The target is the tail assembly chaperone from Ceetrepovirus.

Target sequence: MAKFEDMLTKAQARAKASKKNKEPFVIEIEGETYSIDYPDAQAYLEMSTLDESEILQQMKVVFRNNPRAFNALMRSLAGQPAEVIEVVLDEMFAFWNDDSLAQPGKSKA

Starting minibinder: SEEEEAEELLEEIRRALERLEEATSEEEFREIKREIEELIRKARRLGSSSSSFLAVLFRYYFFLMFFGPRID

Predicted complex (target, then binder):
């Protein structure tokens, strides 16, 4: 008999061996601080159902644990250039992937 | 045109992502990852953000979150 609890224990051990930064990403929007959790197994599955043209839905999956943060971000985009979306993604995913892709071109200024 | 050059870069990134998904060694994975990141930088310098570019960026970032090092 296969027990899910045993599978969960194995998965958690593998996840602990990972070197990725799995701390919540903290962002301040309009003076309020929000914490966005590292995407979990549900986020992975939800994302896998989306077509690449469904950017808004993909963003909702990333912010799934904090819809107030998502709404605050959407409001703050009014009047802003589209590059703001790229920067937010770059910063968030660089934090979780422990990768500096978002920094080289912009930190030279 | 810059729009045509950007579209060609996006296609190059998509092809490189397919190669990344099939990489069989850590060295191959890192090399393709560097290639994709350089292509992303080039695409940014050629034009403004587009939905196609954001889609490619999401695909890359999410892949890295769930399919990191091939040790396991």
């Amino acid at each position: 008999m296969a027990k899910f609890e045993d599978m969960l224990t194995k998965a958690q051990a593998r996840a602990k061996a990972s070197k990725k930064n799995k701390e919540p990403f903290v962002i301040e929007i309009e003076g309020e601080t929000y914490s966005i959790d590292y995407p979990d197994a549900q986020a992975y599955l939800e994302m896998s159902t989306l077509d690449e043209s469904e950017i808004l839905q993909q963003m909702k999956v990333v912010f799934r644990n904090n819809p107030r943060a998502f709404n605050a971000l959407m409001r703050s985009l009014a009047g802003q250039p589209a590059e703001v979306i790229e920067v937010v993604l770059d910063e968030m995913f660089a934090f979780w992937n422990d990768d500096s892709l978002a920094q080289p071109g912009k930190s030279k200024a | 045109s810059e729009e045509e050059e950007a579209e060609e870069l996006l296609e190059e990134i998509r092809r490189a992502l397919e190669r990344l998904e099939e990489a069989t060694s850590e060295e191959e994975f890192r090399e393709i990852k560097r290639e994709i990141e350089e292509l992303i930088r080039k695409a940014r310098r050629l034009g403004s953000s587009s939905s196609s570019f954001l889609a490619v960026l999401f695909r890359y970032y999410f892949f890295l979150m769930f399919f990191g090092p091939r040790i396991d």

Every structure here, like every gain or loss in binding, is a computational estimate rather than a measurement.

## Round 1

What does R41F/F58H/F66Y do to the starting binder? Its R41 grazes target L101 and P104, F58 nestles among target Q58, M59, V62, L89 and F93, and F66 rests on target P39 and Y44.

Prediction: The calculation disfavors it, so the start remains the working design. No reliable complex emerges, but polar histidine may suit F58's mostly greasy pocket poorly.

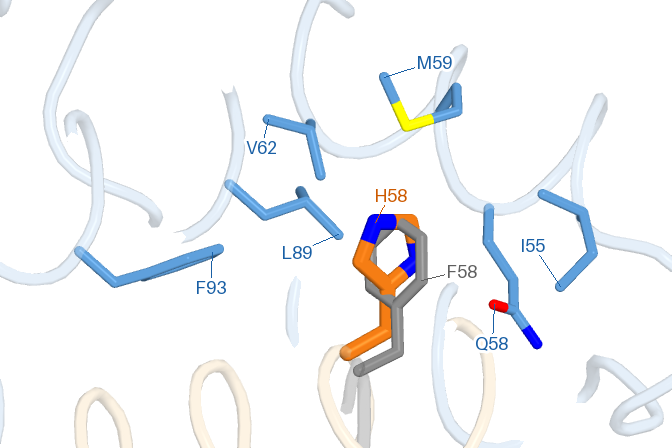
Binder F58H near target M59, L89 and F93, with the old side chain gray, the new one orange and target residues blue. Throughout, dashed lines are the polar contacts of just the one model drawn; the discussion ignores those that don't recur across predictions.

## Round 2

How does R41N/L57Y/F66K fare? Binder R41 skims target L101 and P104, L57 skims target D90, and F66 covers target P39 and Y44.

Prediction: Computed binding is much weaker, and the binder's placement is uncertain. Charged lysine may be a poor partner for proline and tyrosine rings.

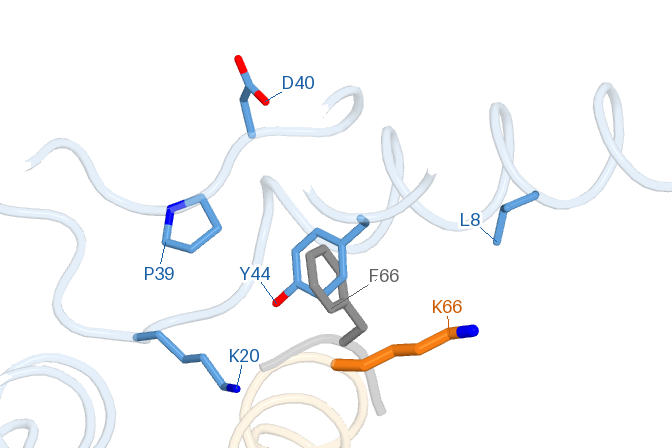
Binder F66K beside target P39, D40 and Y44.

## Round 3

What about E38D/F66M? Binder E38 has no lasting target contact, while F66 lies against target P39 and Y44.

Prediction: The pair is expected to reduce affinity. M66 keeps target Y44 but loses P39, a likely cost, even though binder R14 gains packing against target E52.

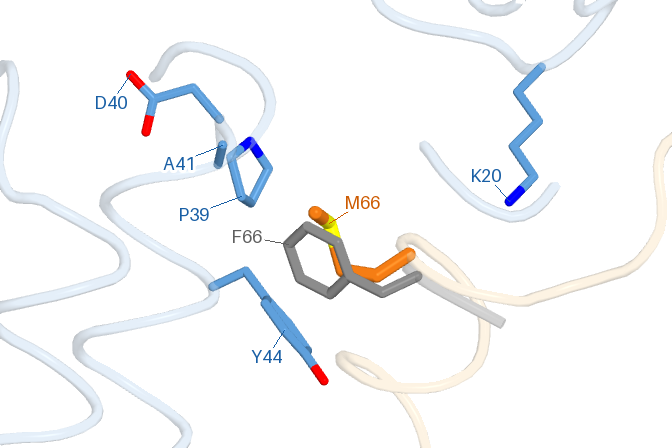
Binder F66M with target P39 and Y44.

## Round 4

Does L57H/Y60F/L64K help? Binder L57 and Y60 only brush target D90 and L101, respectively, and L64 has a backbone hydrogen bond with target K20.

Prediction: It is predicted to be very damaging. There is no dependable structure, though a lysine at 64 might repel target K20.

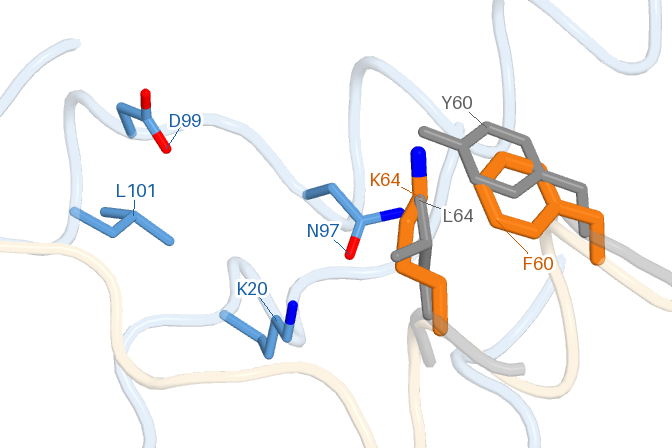
Binder L64K/Y60F near target K20 and L101.

## Round 5

What follows from Y61E/L64V/M65L? Binder Y61 contacts target L89, F93 and L101 and hydrogen-bonds to D90. L64 and M65 make backbone hydrogen bonds with target K20, and M65 also engages target Y38, P39, F93 and W96.

Prediction: Modelled affinity is lower, with no clear binding geometry. Glutamate at 61 would remove a ring and could repel target D90.

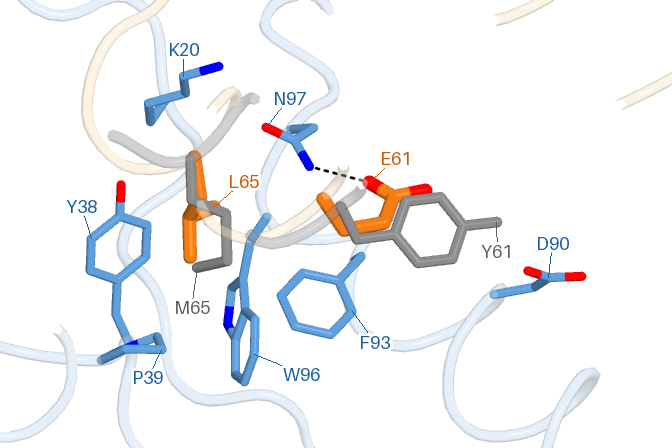
Binder M65L/Y61E among target Y38, D90, F93 and W96.

## Round 6

How does L57Y/Y61R compare? Binder L57 grazes target D90, while Y61 hydrogen-bonds to it and leans on target L89, F93 and L101.

Prediction: Binding is predicted to be weaker. Y57 reaches target L89 and hydrogen-bonds to D90, with which R61 forms a salt bridge. However, binder F53, L54 and F58 lose packing on target E86, I85 and Q58, respectively, which may outweigh the new bonds.

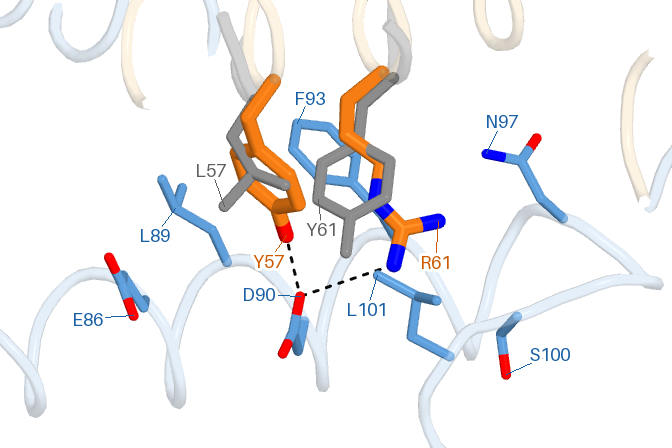
Binder Y61R/L57Y facing target L89, D90 and F93.

## Round 7

What happens with E37F/L57R/F66V? Binder E37 touches target L101 near the like-charged D99, L57 skims target D90, and F66 meets target P39 and Y44.

Prediction: The calculation strongly disfavors it and cannot place the binder reliably. Valine may be too short to fill in for F66.

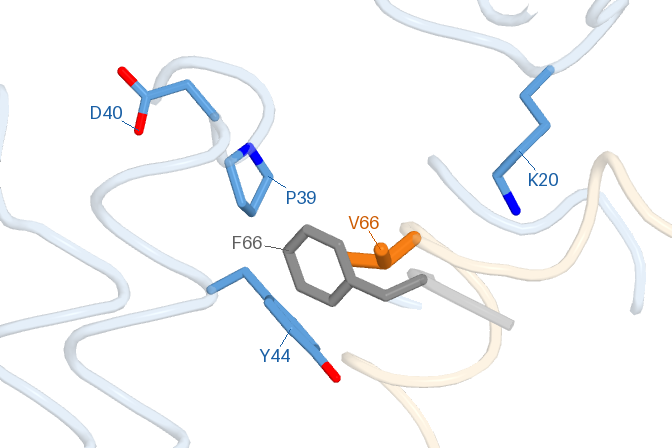
Binder F66V next to target P39 and Y44.

## Round 8

Is E37F/F53R/L54N a useful change? Binder E37 sits by target D99 and L101, F53 against target E86, and L54 against target I85 and E86.

Prediction: Expected affinity is lower. The new contacts are uncertain, but asparagine plausibly sacrifices leucine's hydrophobic fit with target I85.

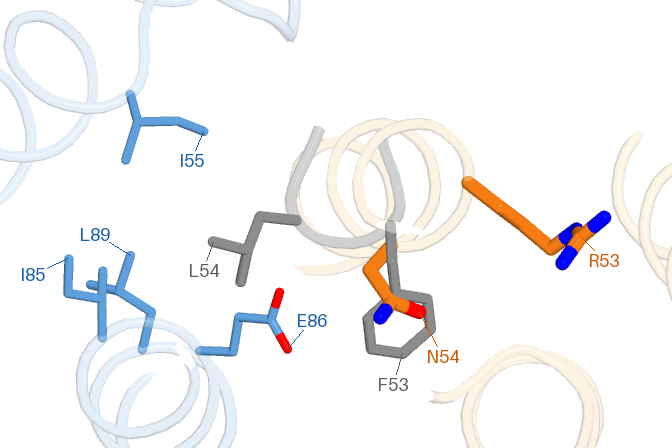
Binder L54N/F53R near target I85 and E86.

## Round 9

Where does R44L/L54F/F66Y lead? Binder R44 forms salt bridges with target E86 and D90, L54 touches target I85 and E86, and F66 touches target P39 and Y44.

Prediction: It is expected to reduce affinity sharply. No trustworthy complex results, but leucine cannot make R44's salt bridges, which may contribute.

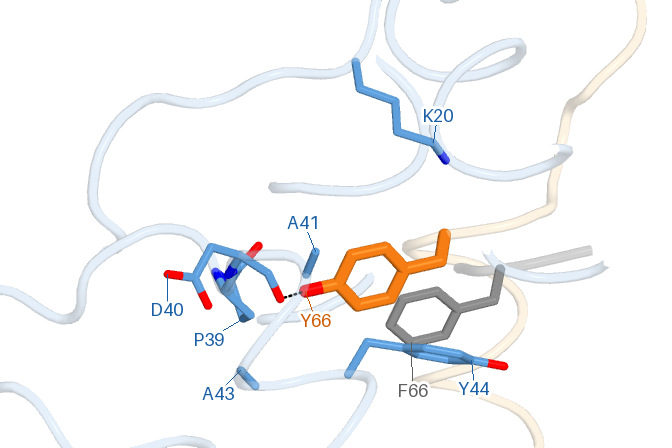
Binder F66Y beside target P39, D40 and Y44.

## Round 10

What is the effect of R41L/L57G/F58H? Binder R41 brushes target L101 and P104, L57 brushes target D90, and F58 fills the pocket around target M59, V62 and L89.

Prediction: Computed affinity is far lower, and the geometry is unresolved. Glycine may loosen the binder's third helix while histidine makes its pocket residue more polar.

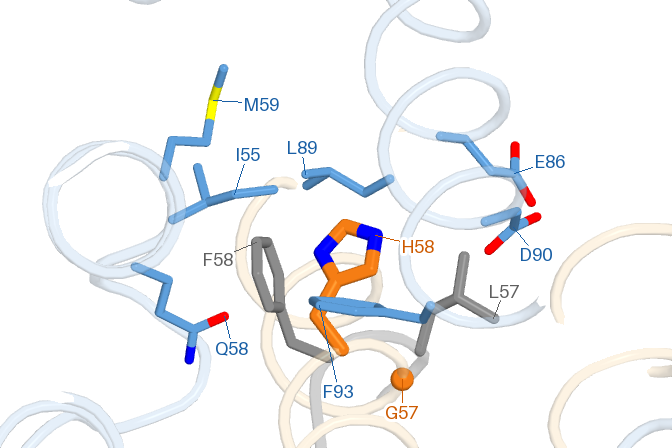
Binder F58H/L57G with target M59, L89 and D90.

## Round 11

How about R14K/F58Y/Y61I? Binder R14 forms a salt bridge with target E52, F58 occupies the greasy pocket, and Y61 hydrogen-bonds to target D90 beside L89 and F93.

Prediction: The set is predicted to be highly damaging. Without a credible structure, a buried hydroxyl at 58 and a missing one at 61 are only suspects.

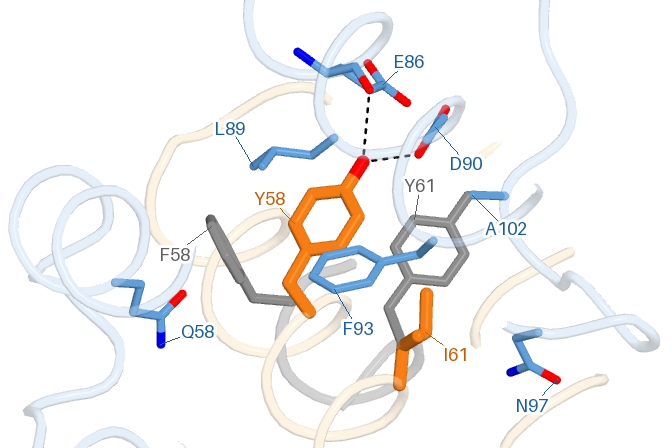
Binder F58Y/Y61I near target L89, D90 and F93.

## Round 12

What does S49M/L57I/F66I bring? Binder S49 hydrogen-bonds to target E86, L57 just reaches target D90, and F66 covers target P39 and Y44.

Prediction: Modelled binding is far weaker, with no settled arrangement. Isoleucine branches near the backbone and may suit both helical positions poorly.

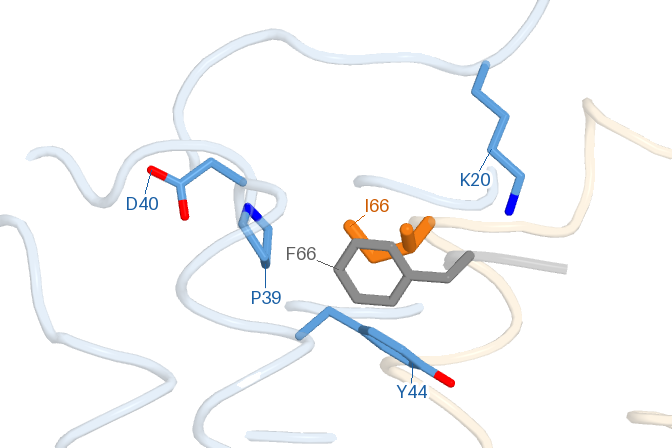
Binder F66I by target P39 and Y44.

## Round 13

Does L64V/F66P change the picture? Binder L64 shares a backbone hydrogen bond with target K20, and F66 rests on target P39 and Y44.

Prediction: The pair is disfavored by the calculation. Its contacts are unclear, though proline could distort the end of the helix.

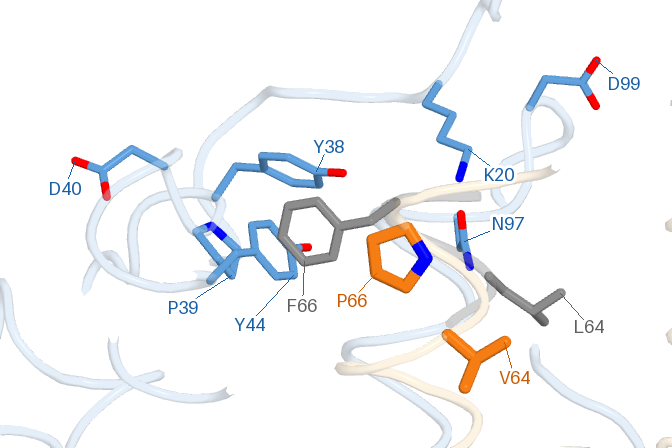
Binder F66P/L64V near target K20, P39 and Y44.

## Round 14

What comes of S49V/S51A/M65L? Binder S49 hydrogen-bonds to target E86, and S51 grazes target I55. M65 sits among target Y38, P39, F93 and W96, with backbone hydrogen bonds to K20 and Y38.

Prediction: It is predicted to be advantageous and becomes the working design. V49 trades the hydrogen bond for packing on target A82 and E83, while L65 keeps methionine's partners except K20. Binder F53 and A55 ease away from target E86 and E52. Valine's nonpolar contact may help, but no edit is tested alone.

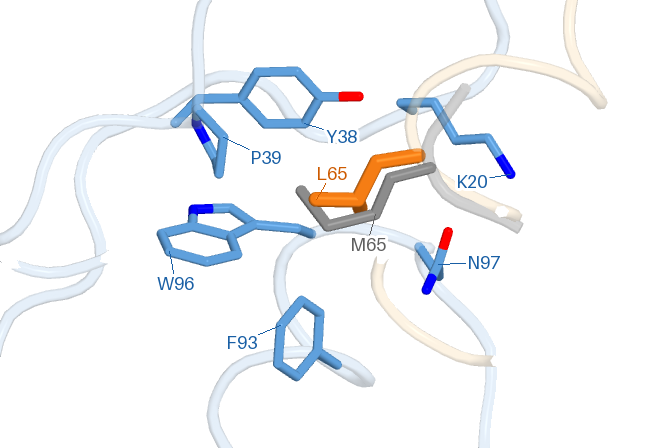
Binder M65L among target Y38, P39, F93 and W96.

## Round 15

Can F62L/F66H/P69D build on that? Binder F62 now contacts target P39, A43, Y44, M47, V62 and F93, F66 contacts target P39, D40 and Y44, and P69 has no steady partner.

Prediction: Expected binding is much weaker. D69 gains salt bridges to target K20 and K22, but L62 loses target P39, A43 and V62, and H66 retains only Y44. The charge pairs apparently cannot repay the lost packing.

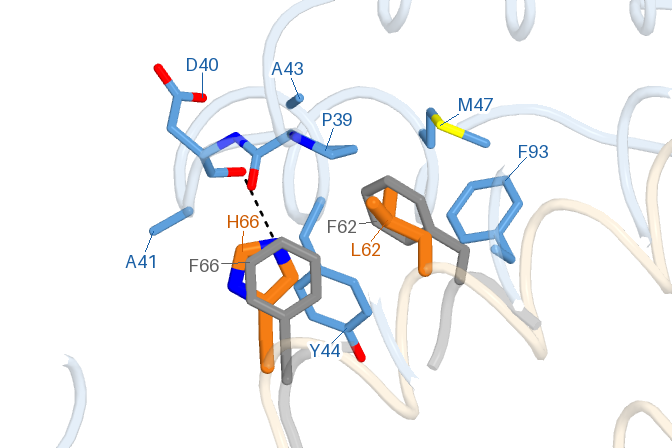
Binder F62L/F66H against target P39, Y44 and M47.

## Round 16

How does F58M/R59M/L64V perform? Binder F58's pocket now includes target M47 and I55, R59 forms a salt bridge with target E52, and L64 has its backbone bond with target K20.

Prediction: The calculation heavily disfavors it and yields no firm placement. Flexible methionine may fill the pocket less well than a rigid ring.

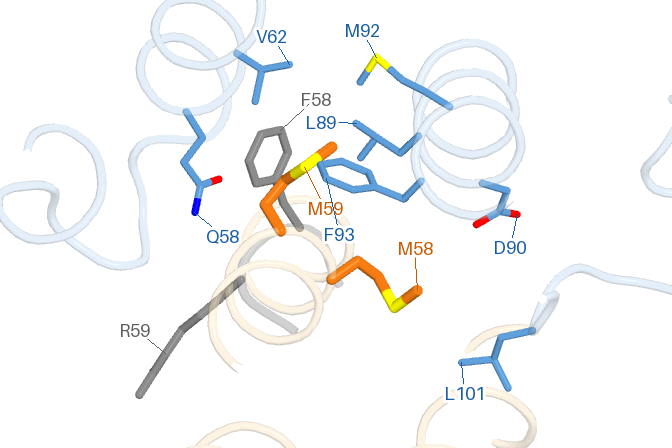
Binder F58M/R59M, overlaid on the earlier design's pose, near target Q58, L89 and F93.

## Round 17

What about E22R/F53Y? Binder E22 makes no lasting contact, and F53 now only brushes target E86.

Prediction: The pair is expected to enhance affinity, and both edits join the working design. Y53 presses against target E86 and hydrogen-bonds to it, while binder A55 gains target I55. R22 has no steady partner, so tyrosine's hydroxyl meeting the carboxylate is the likelier explanation.

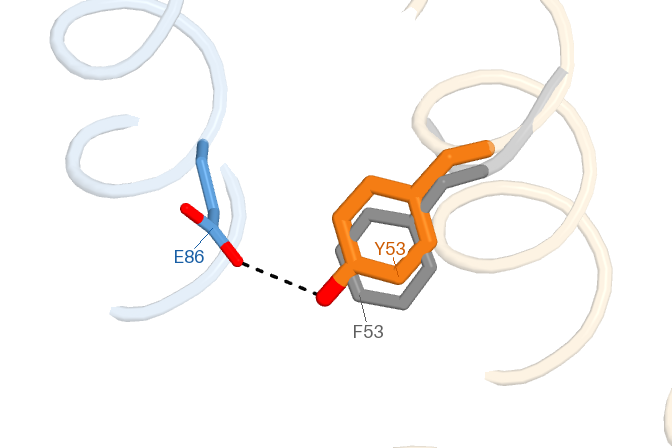
Binder F53Y beside target E86.

## Round 18

Where does R59N/Y61K/F66M land? Binder R59 pairs with target E52, Y61 contacts target L89, D90 and F93, and F66 contacts target P39, D40 and Y44.

Prediction: Computed affinity is lower. N59 hydrogen-bonds to target Q58, K61 forms a salt bridge with target D90 but loses L89, and M66 trades target P39 and D40 for Y38. Binder E37 and I40 also leave target L101. Removing the two rings is the probable cost.

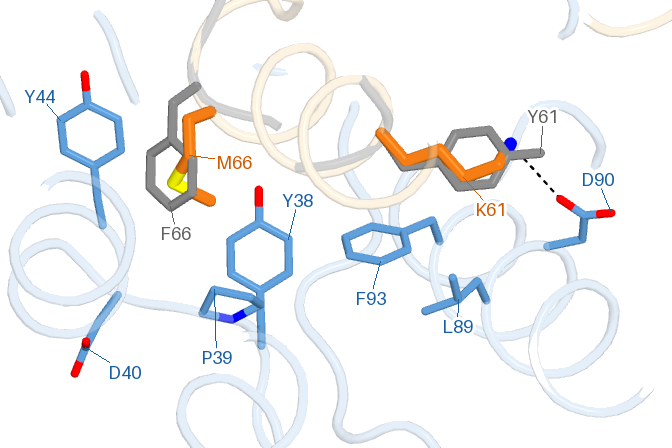
Binder Y61K/F66M with target Y38, Y44, D90 and F93.

## Round 19

What does E18R/R59N/F67L do? Binder R59 has its salt bridge with target E52, while E18 and F67 have no stable target contact.

Prediction: The calculation favors it, and all three edits are kept. N59 again hydrogen-bonds to target Q58, and R18 and L67 remain unengaged. Binder F63 gains target Y44 and M47, and L64 gains target N97, although A55 and F66 lose target I55 and D40. The shorter residue at 59 may let the helix settle differently, but its share cannot be separated.

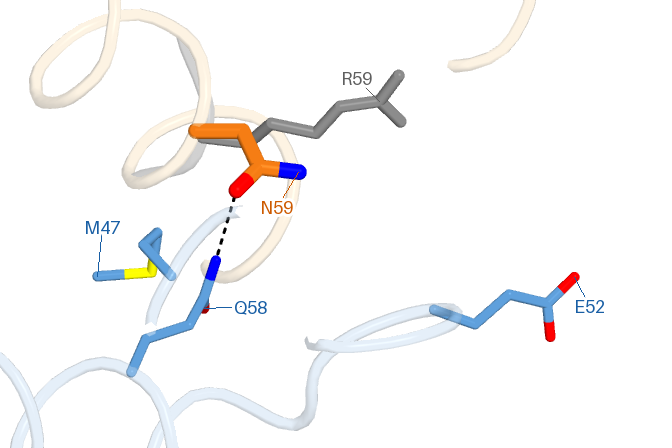
Binder R59N near target M47, E52 and Q58.

## What this target wants

The best design carries E18R/E22R/S49V/S51A/F53Y/R59N/M65L/F67L, and its predicted binding is far stronger than the starting binder's.

Final sequence: SEEEEAEELLEEIRRALRRLERATSEEEFREIKREIEELIRKARRLGSVSASYLAVLFNYYFFLLFLGPRID

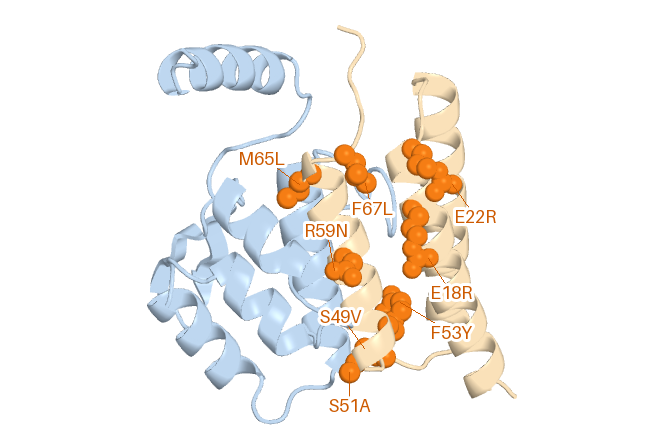
The final complex, with the target pale blue, the binder pale orange and side chains changed from the start as orange spheres.

The predictions favor an aromatic face on the binder's third helix: F58 in the pocket around target M59, V62 and L89, Y61 against target D90 and F93, and F62 and F66 over target P39 and Y44. Hydrophobic binder residues V49, L54, F63 and L65 extend that surface.

Around it, the favored designs offer matched polar partners. Binder Y53 and N59 hydrogen-bond to target E86 and Q58, while positively charged R44 pairs with target E86 and D90, and K33 with target D99.

The calculations argue against replacing the binder's rings at 58, 61, 62 or 66, even in exchange for new salt bridges. Every variant that does so is disfavored, though each carries other edits too, and position 62 is changed only once.